Changing an antibody Fv against GreA

The target is transcription elongation factor GreA from a Bacillota bacterium.

Target sequence: MAEQEVFLTMAGLRKLQEDLVYLKTVRRKEAASSMRDALFTGGSWENPDYEMCKMELASIERQIQTLENLLGNAKVIDGQEISTDQVRVGHMVRIHDMETGEEMEFMIVGSVEADPAASKISHRSPVAQALLGRKVGDLVQVDVPAGQFVYKITAICNKTL

Starting Fv, with VH and VL each numbered sequentially: VH: EVQLLESGGGLVQPGGSLRLSCAASGLTIDRYMMTWVRQAPGKGLEWVSGIYPLVGLVYYADSVKGRFTISRDNSKNTLYLQMNSLRAEDTAVYYCAKNSRRGYSFDYWGQGTLVTVSS VL: DIQMTQSPSSLSASVGDRVTITCRSSQGISNRLAWYQQKPEKAPQSLIYAASNLQSGVPSRFSGSGSGTDFTLTISNLQPEDFATYYCQQGYTFPRTFGGGTKVEIK

Modelled complex:
Amino acid sequence: MAEQEVFLTMAGLRKLQEDLVYLKTVRRKEAASSMRDALFTGGSWENPDYEMCKMELASIERQIQTLENLLGNAKVIDGQEISTDQVRVGHMVRIHDMETGEEMEFMIVGSVEADPAASKISHRSPVAQALLGRKVGDLVQVDVPAGQFVYKITAICNKTL
Amino acid sequence: EVQLLESGGGLVQPGGSLRLSCAASGLTIDRYMMTWVRQAPGKGLEWVSGIYPLVGLVYYADSVKGRFTISRDNSKNTLYLQMNSLRAEDTAVYYCAKNSRRGYSFDYWGQGTLVTVSS
Amino acid sequence: DIQMTQSPSSLSASVGDRVTITCRSSQGISNRLAWYQQKPEKAPQSLIYAASNLQSGVPSRFSGSGSGTDFTLTISNLQPEDFATYYCQQGYTFPRTFGGGTKVEIK
């Protein structure tokens, strides 16, 4: 994966830090203990219970490494006001679909926190990529295999609209 | 010719799960907002959930939020509704519907699939 | 949520009559109102969109009017095939909401 900044809200950062602590202090400790207990059931290098514990521990270690890398590249997007002269990651954006007349409001966030049901759209999505850097009043065209979409940006805000 | 065909309904016990499908032909589902609407026996129409094209925002009625998940598979041109933790009041005919291009109404409807939740 | 109040809940009329169904929203919805016809055991079908525009294929005896909060569906020269339940629906905000329905019975 290309080393890109990982955009997180402060709440998202805190949650991932808590998840990392839980993996290190609870899950890893339990897996290591289970692996040691499995060694007392017979030959350690061919013991099926030992091999299952070893695989679980390896999985936990991979999860820890993933979270550490993610946190090491984290950039907080809601720690201070962001200029609303153009669309940036962390903004709430209102757009008007020029074909249907529907209006939509969503926050542009890092991919880790994307949640369409909570109106949070990944900064890497085609629509977000087309919106970033644009200003209120701009017409934005997005061409995808499904067809052409045209939006007008009607508001940019730092908080939920 | 636009056609929407729902499937996956049936009888399920409270607390159970079902996944409804809506196979579309004559339209590309990622081009339009797609919607689930339900109707309990002898009752009126109730909007359940919708998914926007491209942007992918999803919306749910409060009565189903946290239990139902709308999704689509563009390669199969199919809309889905995953229904979990089903309750008796979820008993209804479920319709798949397409929003019109000029925004506010449902111009094509499927024939519906019946979901019955009873012990 | 925007509440949609339809009246009457049912009516009986003779072939040839003019019937009127009303729909009131709990707040302004501009012209973002649709009417649907549903016959027994069938899916709803779009009748009118944007308060007053007839869907393709809908007979001209159907008409819609209104804006803001008060909307009316009128059926002139009622026909036997117009026996159905009619629903209004607002498209102004989410969740989309429907009126309670009006059952039209032919005498």

All structures and outcomes here are computed by a predictive model, and none is measured in an assay.

1. Would VH Y104W/VL R96S disrupt predicted binding? In the starting design, the first parent, Y104 only grazes target T100, G101 and E102, while R96 forms a salt bridge with target E102. Result: Yes, predicted binding is disrupted, and the parent stays. The model cannot place the variant reliably. Serine cannot replace the charge pair, and tryptophan may crowd the edge of the site, so either could be responsible.

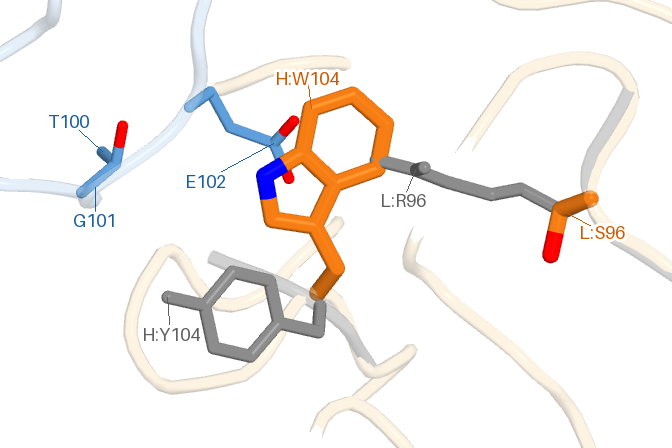
VH Y104W/VL R96S is overlaid on the parent's pose near target T100, G101 and E102, with old side chains gray, new ones orange and target residues blue. Throughout, dashed lines are the polar contacts of just the one model drawn; only those that persist from model to model count as bonds in the text.

2. Could VH L57D/R102K weaken the modelled interaction? L57, in CDR-H2, packs against target M104, F106, P116, S119 and I121. R102, in CDR-H3, brushes target E99, T100 and G101. Result: Yes, it likely weakens it greatly, and the parent is kept. No dependable pose emerges. Lysine preserves the charge at a marginal contact, so the likelier cause is an aspartate forced against a mostly hydrophobic patch.

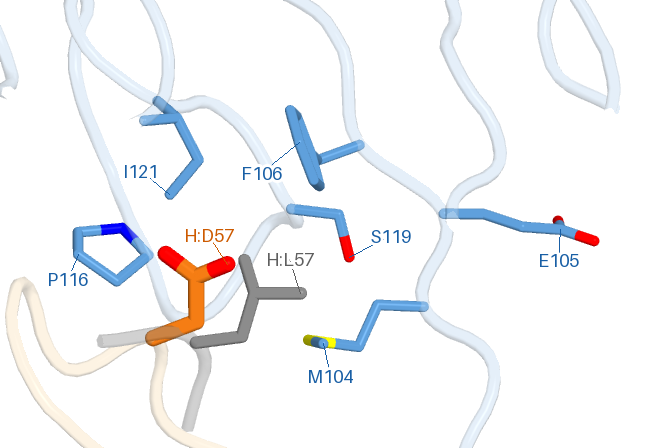
VH L57D is overlaid on the parent's pose beside target M104, F106, P116 and I121.

3. Would VH Y52R/L57Y be predicted to mature affinity? Y52, in CDR-H2, hydrogen-bonds to target E102 and rests on E102 and M104. L57 covers the neighboring patch around target F106. Result: No, predicted affinity erodes sharply, and neither change is kept. The binding mode becomes uncertain. Arginine could in principle pair with E102, whereas tyrosine may be too bulky for the leucine's place, but the effects are not separated.

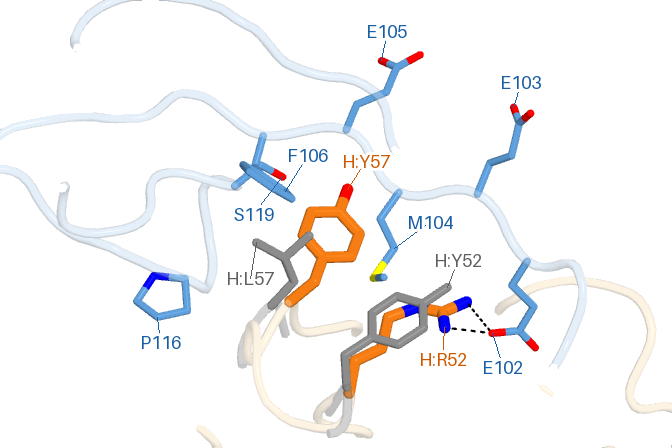
VH Y52R/L57Y is shown with target E102, M104, F106 and P116.

4. Would VH R31I/L57S disrupt predicted binding? R31, in CDR-H1, forms a salt bridge with target E99, hydrogen-bonds to the Q148 backbone and lies against F149. L57 still sits on its hydrophobic patch. Result: Yes, predicted binding is severely disrupted, so the parent stands. The model settles on no clear complex. Isoleucine can make neither of arginine's polar bonds, and serine offers little nonpolar surface, so both changes plausibly hurt.

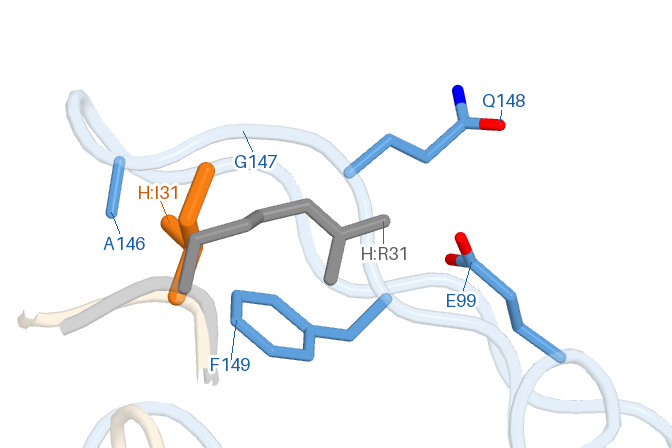
VH R31I is overlaid on the parent's pose near target E99, Q148 and F149.

5. Could VH R101Q/G103H weaken the modelled interaction? In CDR-H3, R101 makes a salt bridge with target E99, and G103 lightly touches target T100 and E102. Result: Yes, it likely weakens it, and the parent is unchanged. Q101 only skims target E99 and T100, and H103 finds no stable contact, although VH Y104 gains a hydrogen bond to the target T100 backbone. The cost may come from the looser contact with E99 or from losing a flexible glycine in the loop.

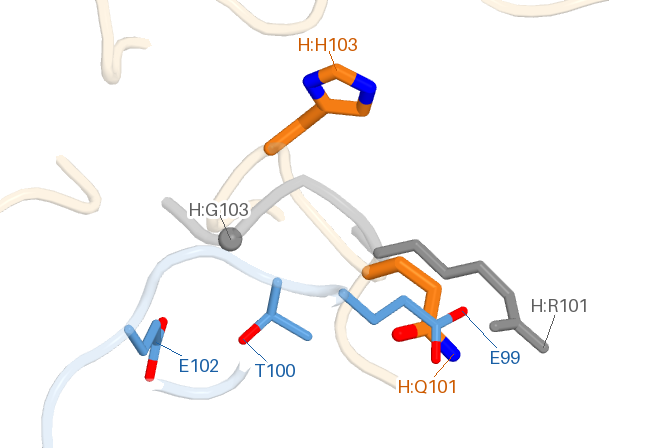
VH R101Q/G103H is shown with target E99, T100 and E102.

6. Would VH V55T/R102N be predicted to mature affinity? V55, in CDR-H2, packs against target M104, F106, I121 and V127, while R102 sits at the fringe near target E99. Result: Yes, predicted affinity improves, and this variant becomes the parent. T55 keeps only the V127 contact, and N102 grazes E99. VH R31 gains packing on target A146, VL R32 gains a hydrogen bond to the target G101 backbone, and VH V58 leaves target P116. Threonine is close to valine in size and may let the loops settle differently, but the contacts do not clearly explain the gain.

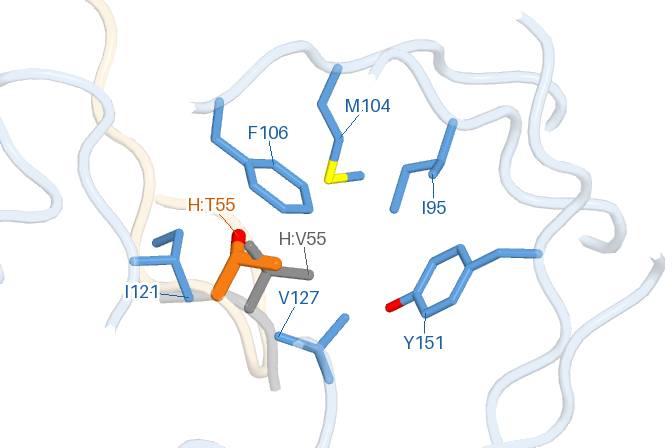
VH V55T is shown among target M104, F106, I121 and V127.

7. Would VH T55F/VL R96Y disrupt predicted binding? In the new parent, T55 rests on target V127, and R96, in CDR-L3, pairs with target E102. Result: Yes, predicted binding drops steeply, and both changes are dropped. No trustworthy pose is found. Phenylalanine adds considerable bulk, and tyrosine removes the salt bridge, a loss shared with variant 1.

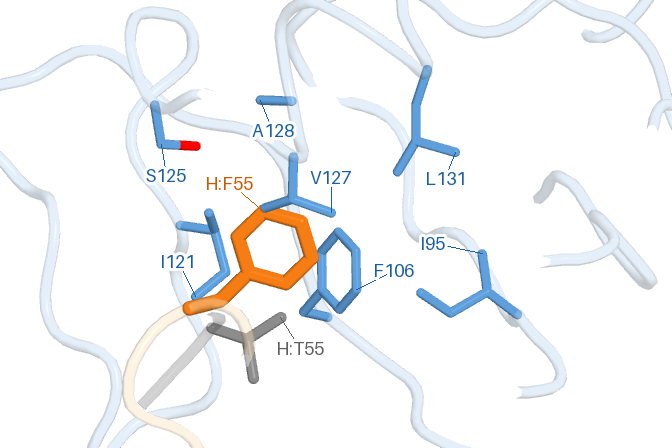
VH T55F is overlaid on the parent's pose near target I95, F106, I121 and V127.

8. Could VH Y52N/R101G weaken the modelled interaction? Y52 hydrogen-bonds to target E102 and packs on E102 and M104. R101 both packs against and pairs with target E99. Result: Yes, it likely weakens it a great deal, and the parent remains. The variant's placement is unresolved. Asparagine may be too short to reach E102, and glycine leaves no side chain to meet E99.

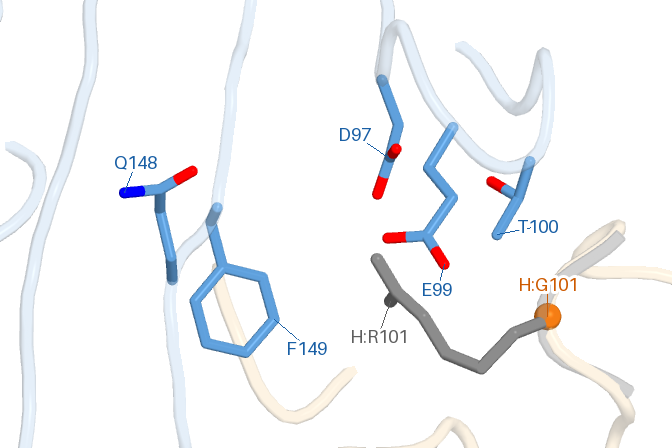
VH R101G is overlaid on the parent's pose beside target D97, E99 and T100.

9. Would VH Y52R/T55F be predicted to mature affinity? Both positions lie in CDR-H2, where Y52 meets target E102 and M104, and T55 meets target V127. Result: No, predicted affinity erodes, and the parent is retained. Yet R52 forms a salt bridge with E102 and packs on M104, while F55 reaches target I95, M104, F106, V127 and Y151. VH D30 gains target A146 and VH V58 regains target P116, but VH L57 loses M104. The ring may crowd that leucine, so richer contacts need not mean a better fit. Since both changes are compatible with a pose here, L57Y and VL R96Y become stronger suspects in variants 3 and 7.

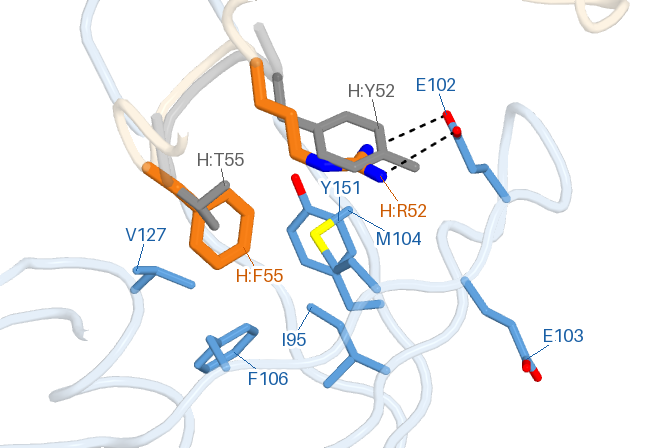
VH Y52R/T55F is shown with target E102, M104, F106, V127 and Y151.

10. Would VH L54D/R101H disrupt predicted binding? L54, in CDR-H2, nestles among target V127, V142, V144, F149 and Y151, and R101 pairs with target E99. Result: Yes, predicted binding is badly disrupted, and the parent stays. The model offers no firm pose. Burying a carboxylate in this hydrophobic pocket is probably costly, though histidine may also fit poorly beside E99.

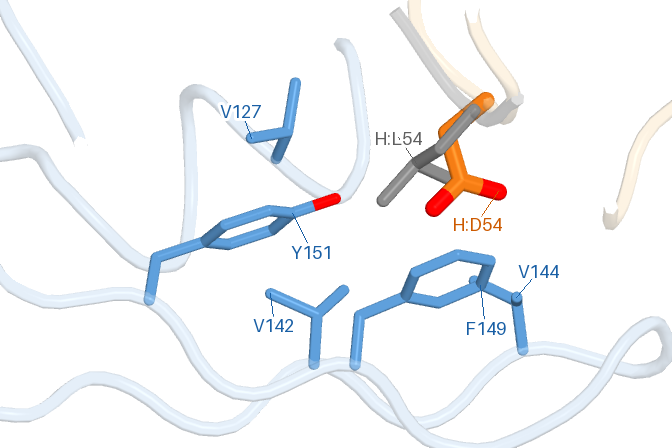
VH L54D is overlaid on the parent's pose among target V127, V142, V144, F149 and Y151.

11. Could VH L57F/VL R32F weaken the modelled interaction? L57 lies on target M104, F106, P116, S119 and I121. R32, in CDR-L1, hydrogen-bonds to the target G101 backbone. Result: Yes, it likely weakens it substantially, and neither change is adopted. The complex cannot be modelled with confidence. Phenylalanine keeps position 57 hydrophobic, which suggests that shape matters there too, although the change at VL R32 could contribute.

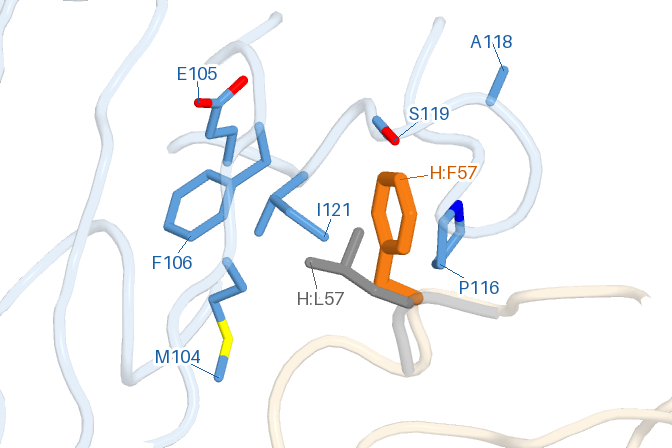
VH L57F is overlaid on the parent's pose beside target M104, F106, P116 and I121.

12. Would VH M33A/Y104L be predicted to mature affinity? M33, in CDR-H1, has no lasting contact with the target, and Y104 only brushes target T100 and E102. Result: Yes, predicted affinity rises, and this variant is the new parent. A33 also stays clear of the target, L104 grazes E102, and VL R32 loses its hydrogen bond to target G101. The contacts do not account for the gain. Smaller side chains may give the loops more room.

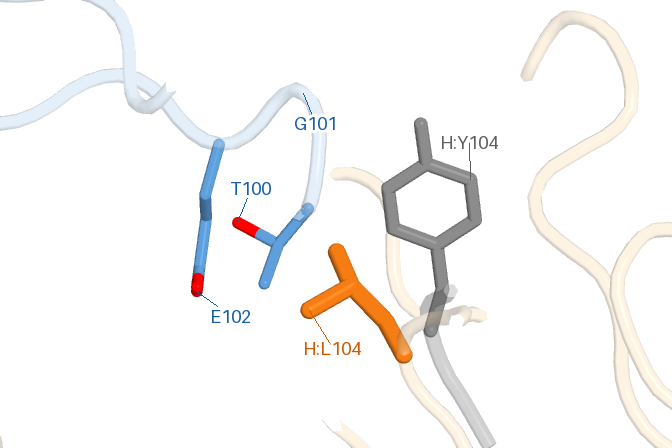
VH Y104L is shown near target T100, G101 and E102.

13. Would VL R32H/R96H disrupt predicted binding? R32 now only skims target T100, G101 and E102, while R96 retains its salt bridge with E102. Result: Yes, predicted binding falls heavily, and the parent is kept. No reliable pose remains. Histidine is shorter than arginine and mostly neutral, so it is probably a poor partner for E102. R96 is the stronger suspect, but is not changed alone.

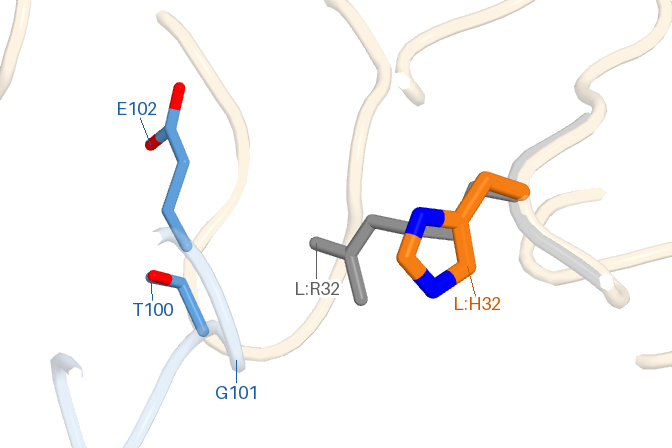
VL R32H is overlaid on the parent's pose near target T100, G101 and E102.

14. Could VH Y52Q/R101T weaken the modelled interaction? Y52 hydrogen-bonds to target E102 and packs on E102 and M104, while R101 packs on target E99 and forms a salt bridge with it. Result: Unlikely; it should strengthen it, and both changes are carried forward. Q52 keeps the hydrogen bond without the packing, and T101 keeps the packing without the salt bridge. Glutamine may have the reach that asparagine lacks, and VH R31 still supplies a charge partner for E99. That suggests why the changes are tolerated, but not why they help.

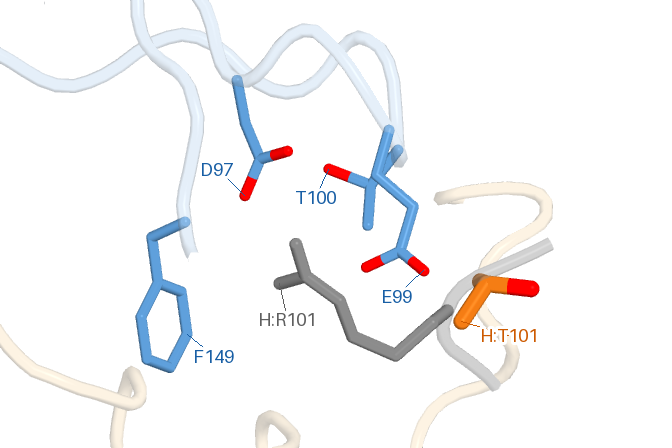
VH R101T is shown with target D97, E99, T100 and F149.

Variant 14 is the best design overall, predicted to bind far better than the start and with a confidently modelled interface. It carries VH M33A/Y52Q/V55T/R101T/R102N/Y104L and an unchanged VL.

Final sequence: VH: EVQLLESGGGLVQPGGSLRLSCAASGLTIDRYAMTWVRQAPGKGLEWVSGIQPLTGLVYYADSVKGRFTISRDNSKNTLYLQMNSLRAEDTAVYYCAKNSTNGLSFDYWGQGTLVTVSS VL: DIQMTQSPSSLSASVGDRVTITCRSSQGISNRLAWYQQKPEKAPQSLIYAASNLQSGVPSRFSGSGSGTDFTLTISNLQPEDFATYYCQQGYTFPRTFGGGTKVEIK

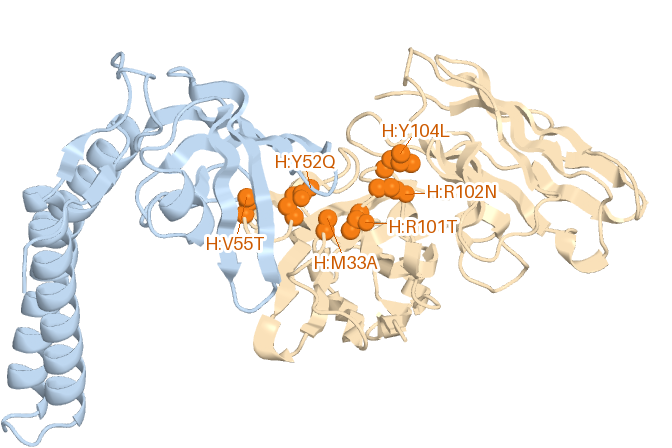
The whole final complex shows the target in pale blue and the binder in pale orange, with side chains that differ from the start as orange spheres.

Because every variant combines two changes, preferences at single positions remain inferences. The predictions favor a hydrophobic core built on CDR-H2. VH L54 fills the pocket of target V127, V142, V144, F149 and Y151, and VH L57 covers target M104, F106, P116, S119 and I121. Between them, a compact VH T55 meets target M104 and V127. VH P53 on target F149, V58 on target A117 and T28 on target A146 complete the packing.

At the acidic edge, the predictions favor VH R31, which pairs with target E99, bonds to the Q148 backbone and packs on A146 and F149. They also favor a hydrogen-bond donor that reaches target E102, such as VH Q52, and a small side chain against target E99, such as VH T101. Smaller residues at VH 33, 102 and 104 accompany gains.

The predictions argue against aspartate at VH 54, against charged, small polar or aromatic replacements at VH 57, and against phenylalanine at VH 55. They also favor leaving VL R96 alone: every variant replacing it fares worse, even though its salt bridge is not among the final design's main contacts.